Engineer: This site mixes arginines and acidic side chains with aromatic rings, spread over strands and loops. A binder has to accommodate both charges while covering the rings. The target is annotated as a menaquinone via futalosine polyprenyltransferase (MenA-like protein), Nitrosopumilus/Caldivirga type, from Halieaceae, and the sequence may be a single domain.

Target: MQRLLLVLTLAALAACNGREAVEVPLDQLVAQQAAYDGRTVVAVGTLRSHPDPQHYWIEDDGYNRVELAWADDLAPHLGRRLAVRGLFRYDPDEGRRIDVEYLALSP

Starting minibinder, 66 residues: QSRRFDFEGLPPERAREEFLRQLSELLRERRITSGEFDRIQDRAVARVREEGGVPFDAALLEELLQ

In silico complex, binder last:
Amino acid sequence: MQRLLLVLTLAALAACNGREAVEVPLDQLVAQQAAYDGRTVVAVGTLRSHPDPQHYWIEDDGYNRVELAWADDLAPHLGRRLAVRGLFRYDPDEGRRIDVEYLALSP
Amino acid sequence: QSRRFDFEGLPPERAREEFLRQLSELLRERRITSGEFDRIQDRAVARVREEGGVPFDAALLEELLQ
Repeated sequence: MQRLLLVLTLAALAACNGREAVEVPLDQLVAQQAAYDGRTVVAVGTLRSHPDPQHYWIEDDGYNRVELAWADDLAPHLGRRLAVRGLFRYDPDEGRRIDVEYLALSP
Repeated sequence: QSRRFDFEGLPPERAREEFLRQLSELLRERRITSGEFDRIQDRAVARVREEGGVPFDAALLEELLQ
């Protein structure tokens, strides 16, 4: 239920804001991580994971990686290319991550 | 002596995976932070991709952990 409401809300907010979230290549997010802190982005990459602690990230062919903060199990999507929209966060101690609002398979 | 990591014979993709596995272990052991994980990984990629660059291997990991 909340995801259906979130999807509808994101579409409405994008229209009302006058500007959509900017699609940013992963190499740019990595190279300019402090500049993107607090901004909503769309990033595309291949989903990867490692256990203990369990964490997920997306990365490109250049191994530029961004962690994903997401509540659900993403294991069914491992190895797949995803488009991820969300709030980009960077901290020197916590690293870089996207607080995910929406994700979908990308070709 | 200190423990040495063994990457010998691994193809490039598996060597990078082993590099990340070793970093994940250090994160689990609280020897590095998530920010340090990102920085070490980024530096390793830069070293591997530069002209005349090195492979993901134990020497690179040991250097970047210093």

Analyst: Every structure and outcome here is a model's prediction, not a laboratory measurement. The binder presents two helices. The first lies against target His50, Trp57 and Glu59, while the second runs past target Tyr63, Arg65 and the stretch from Pro92 to Arg96.

Engineer: Each change is to the binder, and each design is compared with the best so far, the incumbent. What does Leu27Tyr/Asp38Gln/Asp42Glu do to the start?

Analyst: The modelled interaction gets much weaker. Tyr27 reaches target Pro53, and Glu42 keeps the salt bridge to target Arg96. Neutral Gln38 still hydrogen-bonds to the Arg96 backbone but gives up the salt bridge to target Arg65. That lost charge is a plausible cause, though the changes cannot be separated.

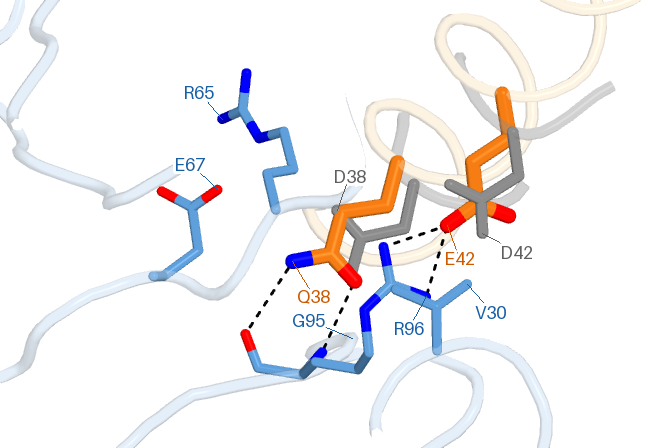
Asp38Gln and Asp42Glu near target Arg65, Gly95 and Arg96, with old side chains gray, new ones orange and target residues blue. Each close-up shows one of several predicted models, with close polar atoms joined by dashes; the text counts only contacts that most of the models share.

Engineer: What about Gly35Arg/Gln41Phe/Val45Ala in the second helix?

Analyst: It is a far poorer predicted binder, with no reliable placement. In the incumbent, Gly35 makes a backbone-to-backbone hydrogen bond with target Asp93, while Gln41 and Val45 rest on target Arg65 and Tyr63. Arginine might crowd that close backbone approach, but there are no dependable contacts to check.

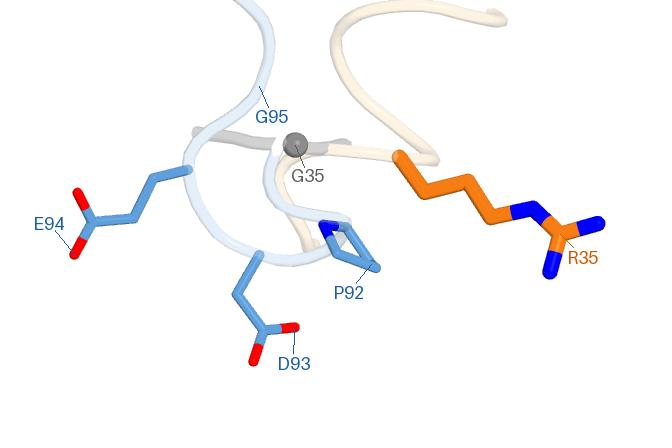
Gly35Arg beside target Pro92, Asp93, Glu94 and Gly95.

Engineer: And Arg28Glu/Asp38Gly/Arg49Met?

Analyst: Predicted binding is much weaker, and the docking is uncertain. Arg28 lay against target Asp52, where glutamate could be repelled, and Arg49 only grazed the target. Glycine at 38 removes the carboxylate that paired with target Arg65 and may also loosen the helix.

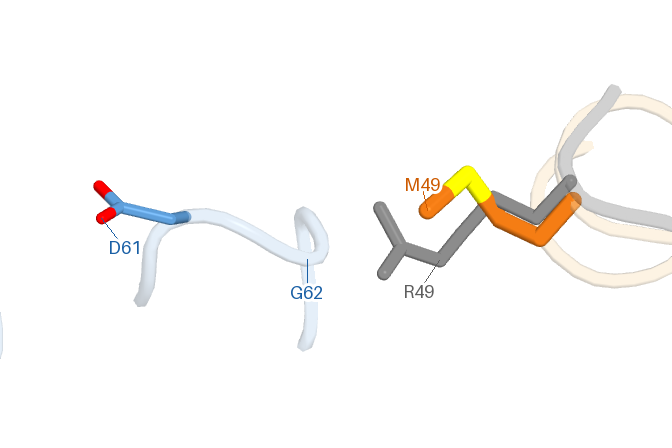
Arg49Met near target Asp61 and Gly62, with the variant overlaid on the earlier design's pose.

Engineer: How does Glu13Asp/Phe37Tyr/Gln41Tyr fare?

Analyst: The modelled interaction gets stronger, making this the incumbent. Gln41 simply leaned on target Arg65, whereas Tyr41 also covers target Tyr63 and hydrogen-bonds to its backbone. Binder Arg49 gains a hold on target Gly62 and Tyr63. Tyr37 rests on Arg65 as phenylalanine did, and position 13 stays peripheral. The contacts point toward Tyr41, without isolating it.

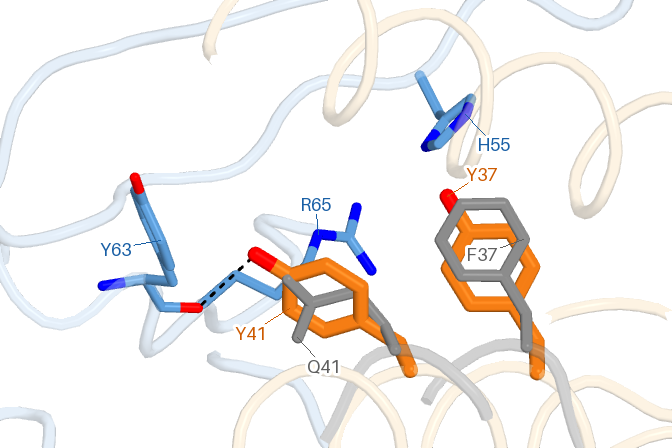
Gln41Tyr and Phe37Tyr with target His55, Tyr63 and Arg65.

Engineer: From there, Tyr37Phe/Ile40Ala/Gln66Arg?

Analyst: That gives a poorer predicted binder. Phe37 still meets target Arg65, and positions 40 and 66 make no lasting target contact before or after. Binder Arg49 slips off target Tyr63, but the contacts explain little. Shrinking Ile40 may disturb the binder's own packing.

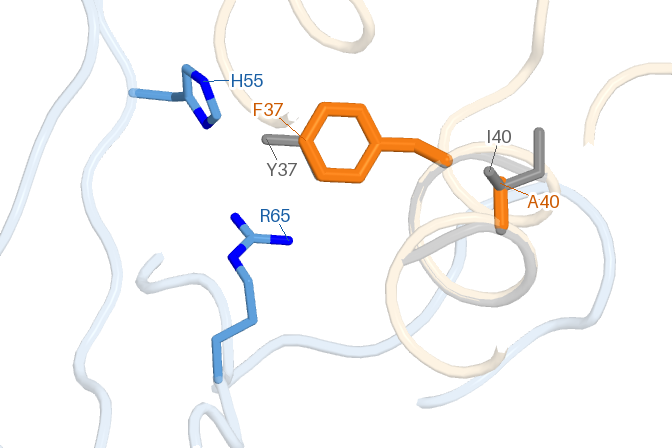
Tyr37Phe and Ile40Ala near target His55 and Arg65.

Engineer: What comes of Glu17Arg/Tyr37Arg/Tyr41Trp?

Analyst: The modelled interaction is about unchanged, so the incumbent stays. Trp41 reproduces tyrosine's packing and backbone hydrogen bond. Arg17 forfeits the salt bridge to target Arg48, while Arg37 gains one to target Glu67 but sits near the like-charged target Arg65. Gains and losses may cancel.

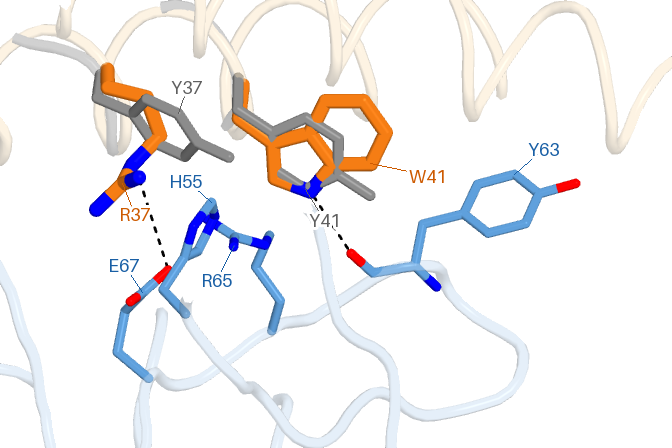
Tyr41Trp and Tyr37Arg among target His55, Tyr63, Arg65 and Glu67.

Engineer: Next is Gly35Ser/Asp42Thr/Phe56Tyr.

Analyst: Predicted binding weakens greatly, and no trustworthy pose emerges. Serine adds bulk where Gly35 met target Asp93, threonine cannot replace the charge facing target Arg96, and position 56 gains a hydroxyl where it lay against target Tyr63. Any of these could contribute.

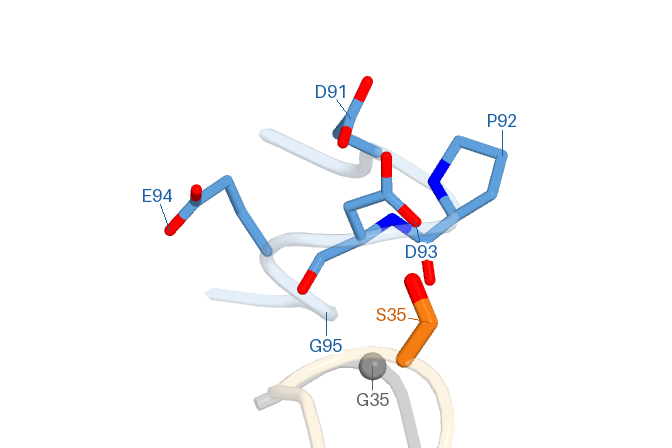
Gly35Ser beside target Asp91 through Gly95, with the variant superimposed on the earlier design's pose.

Engineer: And Arg16His/Arg21Leu/Thr33Ser?

Analyst: The modelled interaction gets weaker. His16 stays on target Tyr63 but loses arginine's salt bridge to target Glu59. Leu21 hardly reaches target His50, which Arg21 covered, and position 33 still just brushes target Asp93. Binder Asp38 also loses its pairing with target Arg65, so missing salt bridges are a reasonable suspect.

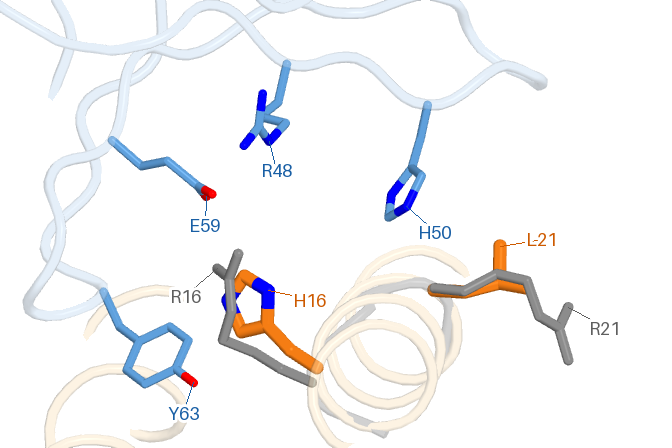
Arg16His and Arg21Leu with target Arg48, His50, Glu59 and Tyr63.

Engineer: What happens with Leu27Phe/Tyr37Phe/Tyr41Met?

Analyst: It is a much poorer predicted binder. Phe27 picks up target Pro53 and Phe37 stays on target Arg65, but Met41 makes no persistent contact, and binder Arg49 loses its backbone bond to target Gly62. A flexible chain seems a poor substitute for a broad ring that can donate a hydrogen bond.

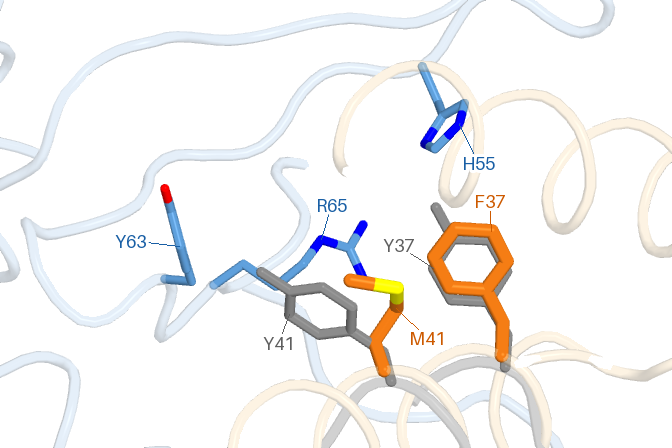
Tyr37Phe and Tyr41Met near target His55, Tyr63 and Arg65.

Engineer: How about Phe7Tyr/Thr33Arg/Tyr37Met?

Analyst: The modelled interaction weakens sharply, even though Arg33 forms a new salt bridge with target Asp93. Met37 scarcely touches target Arg65, and position 7 remains off the interface. In the first helix, Arg16 loses target Glu59 and Leu20 leaves target Trp57, suggesting a shift that the new bridge cannot repay.

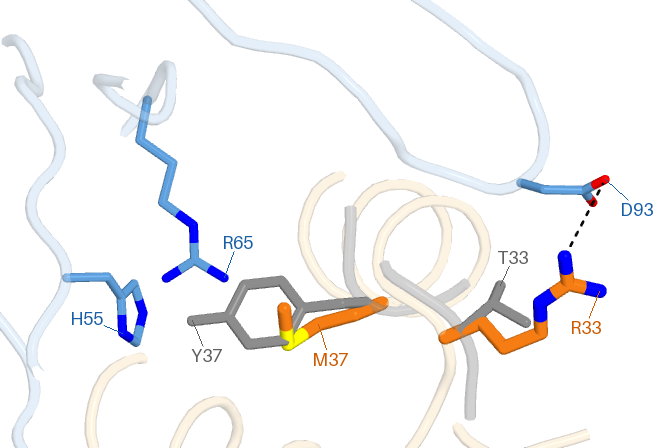
Thr33Arg and Tyr37Met with target His55, Arg65 and Asp93.

Engineer: And Asp13Ala/Arg21Asn/Tyr41Arg?

Analyst: Predicted binding is far weaker, with the binder's position left in doubt. Asp13 was marginal, but Arg21 covered target His50 and Tyr41 spanned target Tyr63 and Arg65. Asparagine may be too short at 21, and arginine at 41 would put a positive charge beside Arg65.

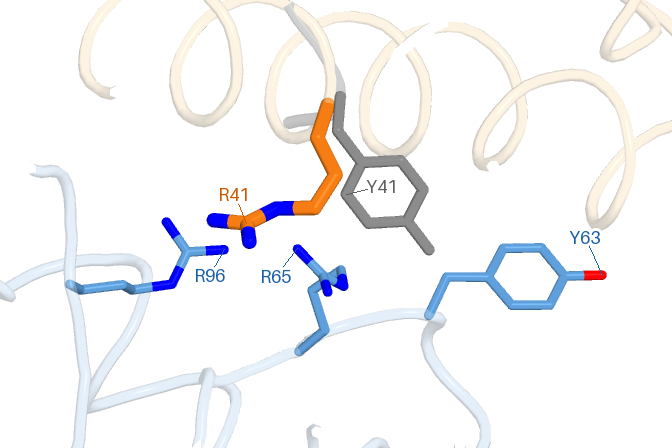
Tyr41Arg near target Tyr63, Arg65 and Arg96, with the variant placed on the earlier design's pose.

Engineer: What does Gly35Ala/Tyr37Phe/Tyr41Asn give?

Analyst: A much weaker modelled interaction. Ala35 keeps the backbone bond to target Asp93, so a methyl group can fit there, and Phe37 remains on target Arg65. Asn41 preserves the hydrogen bond to the target Tyr63 backbone but loses the packing on Tyr63 and Arg65. That bond alone appears insufficient.

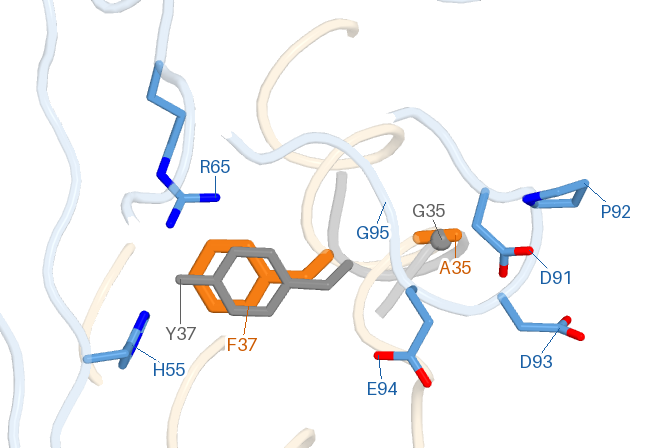
Gly35Ala and Tyr37Phe with target His55, Arg65 and Asp91 through Gly95.

Engineer: And Asp13Glu/Tyr41Asn/Asp57Glu?

Analyst: This too is a far poorer predicted binder. Neither new glutamate holds a target contact. Asn41 keeps the backbone bond and touches target Arg65, yet both it and binder Arg49 stop packing against target Tyr63. Both asparagine designs thus suggest that covering that ring matters.

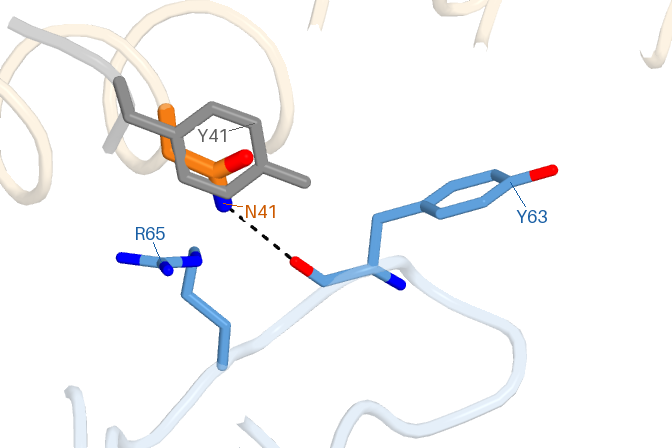
Tyr41Asn beside target Tyr63 and Arg65.

Engineer: Where does Arg28Gln/Tyr37Phe/Asp38Thr land?

Analyst: Predicted binding becomes much weaker. Gln28 gives up arginine's contact with target Pro53, while Phe37 keeps target Arg65. Thr38 touches target Arg96 but loses both the bond to its backbone and the Arg65 salt bridge. Binder Tyr41 also leaves target Tyr63. Each Asp38 replacement so far accompanies a large predicted loss, though always alongside other changes.

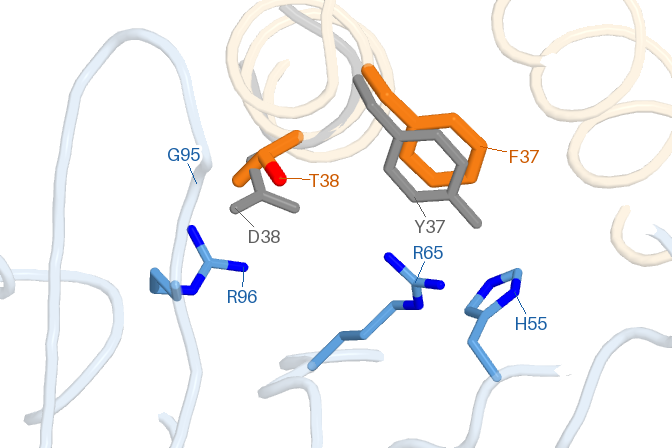
Asp38Thr and Tyr37Phe near target His55, Arg65, Gly95 and Arg96.

Engineer: What about Ser24Thr/Asp42Thr/Phe56Trp?

Analyst: The modelled interaction gets far weaker. Thr24 rests on target His55 without serine's hydrogen bond, Thr42 reduces the salt bridge with target Arg96 to a neutral hydrogen bond, and Trp56 only skims target Tyr63. Binder Tyr41 loses its backbone bond too. New contacts with the target histidines apparently do not compensate.

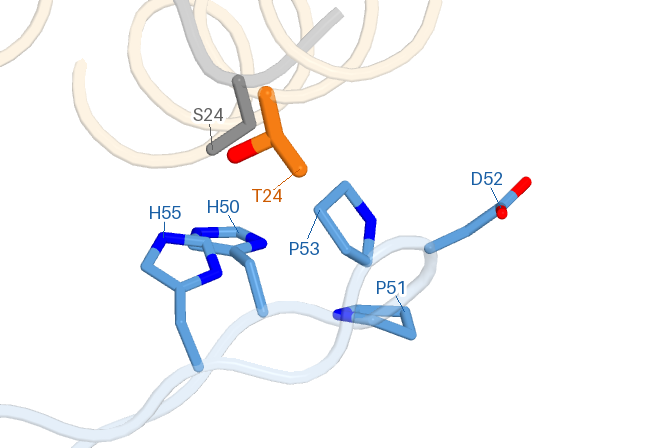
Ser24Thr near target His50, Asp52, Pro53 and His55.

Engineer: And Asp13Val/Glu17Tyr/Ser24Asp?

Analyst: It is a better predicted binder and becomes the incumbent. Tyr17 trades glutamate's salt bridge with target Arg48 for hydrogen bonds to Arg48 and Glu59, and lies against both and target Trp57. Asp24 hydrogen-bonds to target His50 as well as serine's partner, His55. Val13 has no stable contact. Ring packing at 17 and a carboxylate between the histidines both plausibly help, in unknown shares.

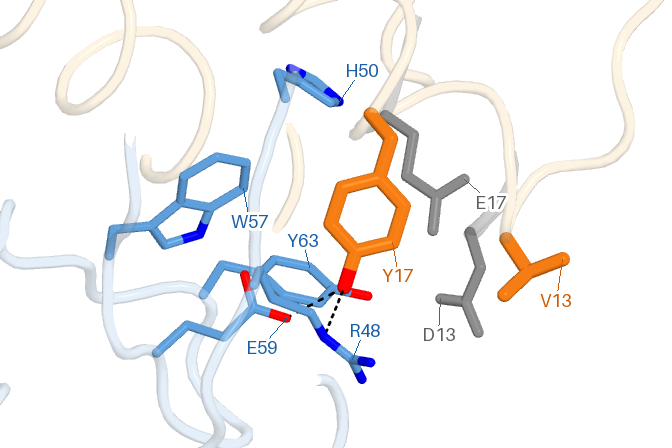
Glu17Tyr and Asp13Val with target Arg48, His50, Trp57, Glu59 and Tyr63.

Engineer: From that design, Leu20Gln/Gln22Glu/Tyr37Met?

Analyst: The modelled interaction gets weaker. Gln20 hydrogen-bonds to target Arg65 and touches target His50, but abandons leucine's packing on target Trp57. Binder Tyr17 also loses Trp57 and Arg48. Position 22 is off the interface, and 37 is marginal before and after. Nonpolar cover for Trp57 may be worth more than the added hydrogen bond.

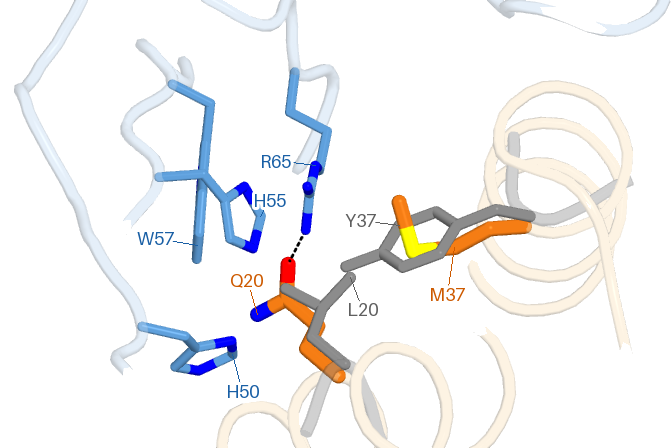
Leu20Gln and Tyr37Met among target His50, His55, Trp57 and Arg65.

Engineer: Which design is best overall?

Analyst: The one carrying Glu13Val/Glu17Tyr/Ser24Asp/Phe37Tyr/Gln41Tyr relative to the start. It is a far better predicted binder than the starting design, with a confidently modelled interface.

Its sequence: QSRRFDFEGLPPVRARYEFLRQLDELLRERRITSGEYDRIYDRAVARVREEGGVPFDAALLEELLQ

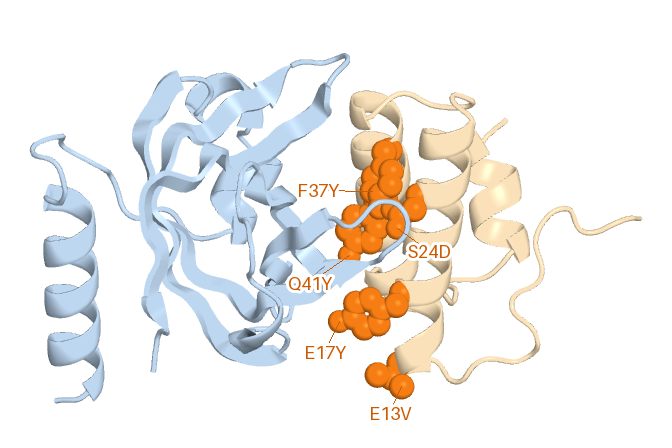
The whole final complex, with the target pale blue, the binder pale orange and side chains that differ from the start as orange spheres.

Engineer: So what does this target want from a binder?

Analyst: Allowing that changes always came in groups, the predictions favor rings that both pack and hydrogen-bond. Tyr17 does this at target Arg48, Trp57 and Glu59. Tyr41 does it at target Tyr63 and Arg65, where tryptophan also seems acceptable.

They favor carboxylates at binder 38 and 42, facing target Arg65 and Arg96, and at 24, between target His50 and His55. Arg16 pairs with target Glu59, Arg21 covers target His50, and nonpolar Leu20 covers target Trp57. Val45, Arg49 and Phe56 surround target Tyr63, and Gly35 is the safest choice against the target Asp93 loop.

The predictions argue against neutralizing 38 or 42, putting small, flexible or positive side chains at 41, making 20 polar, or gaining a contact at the edge while losing central ones.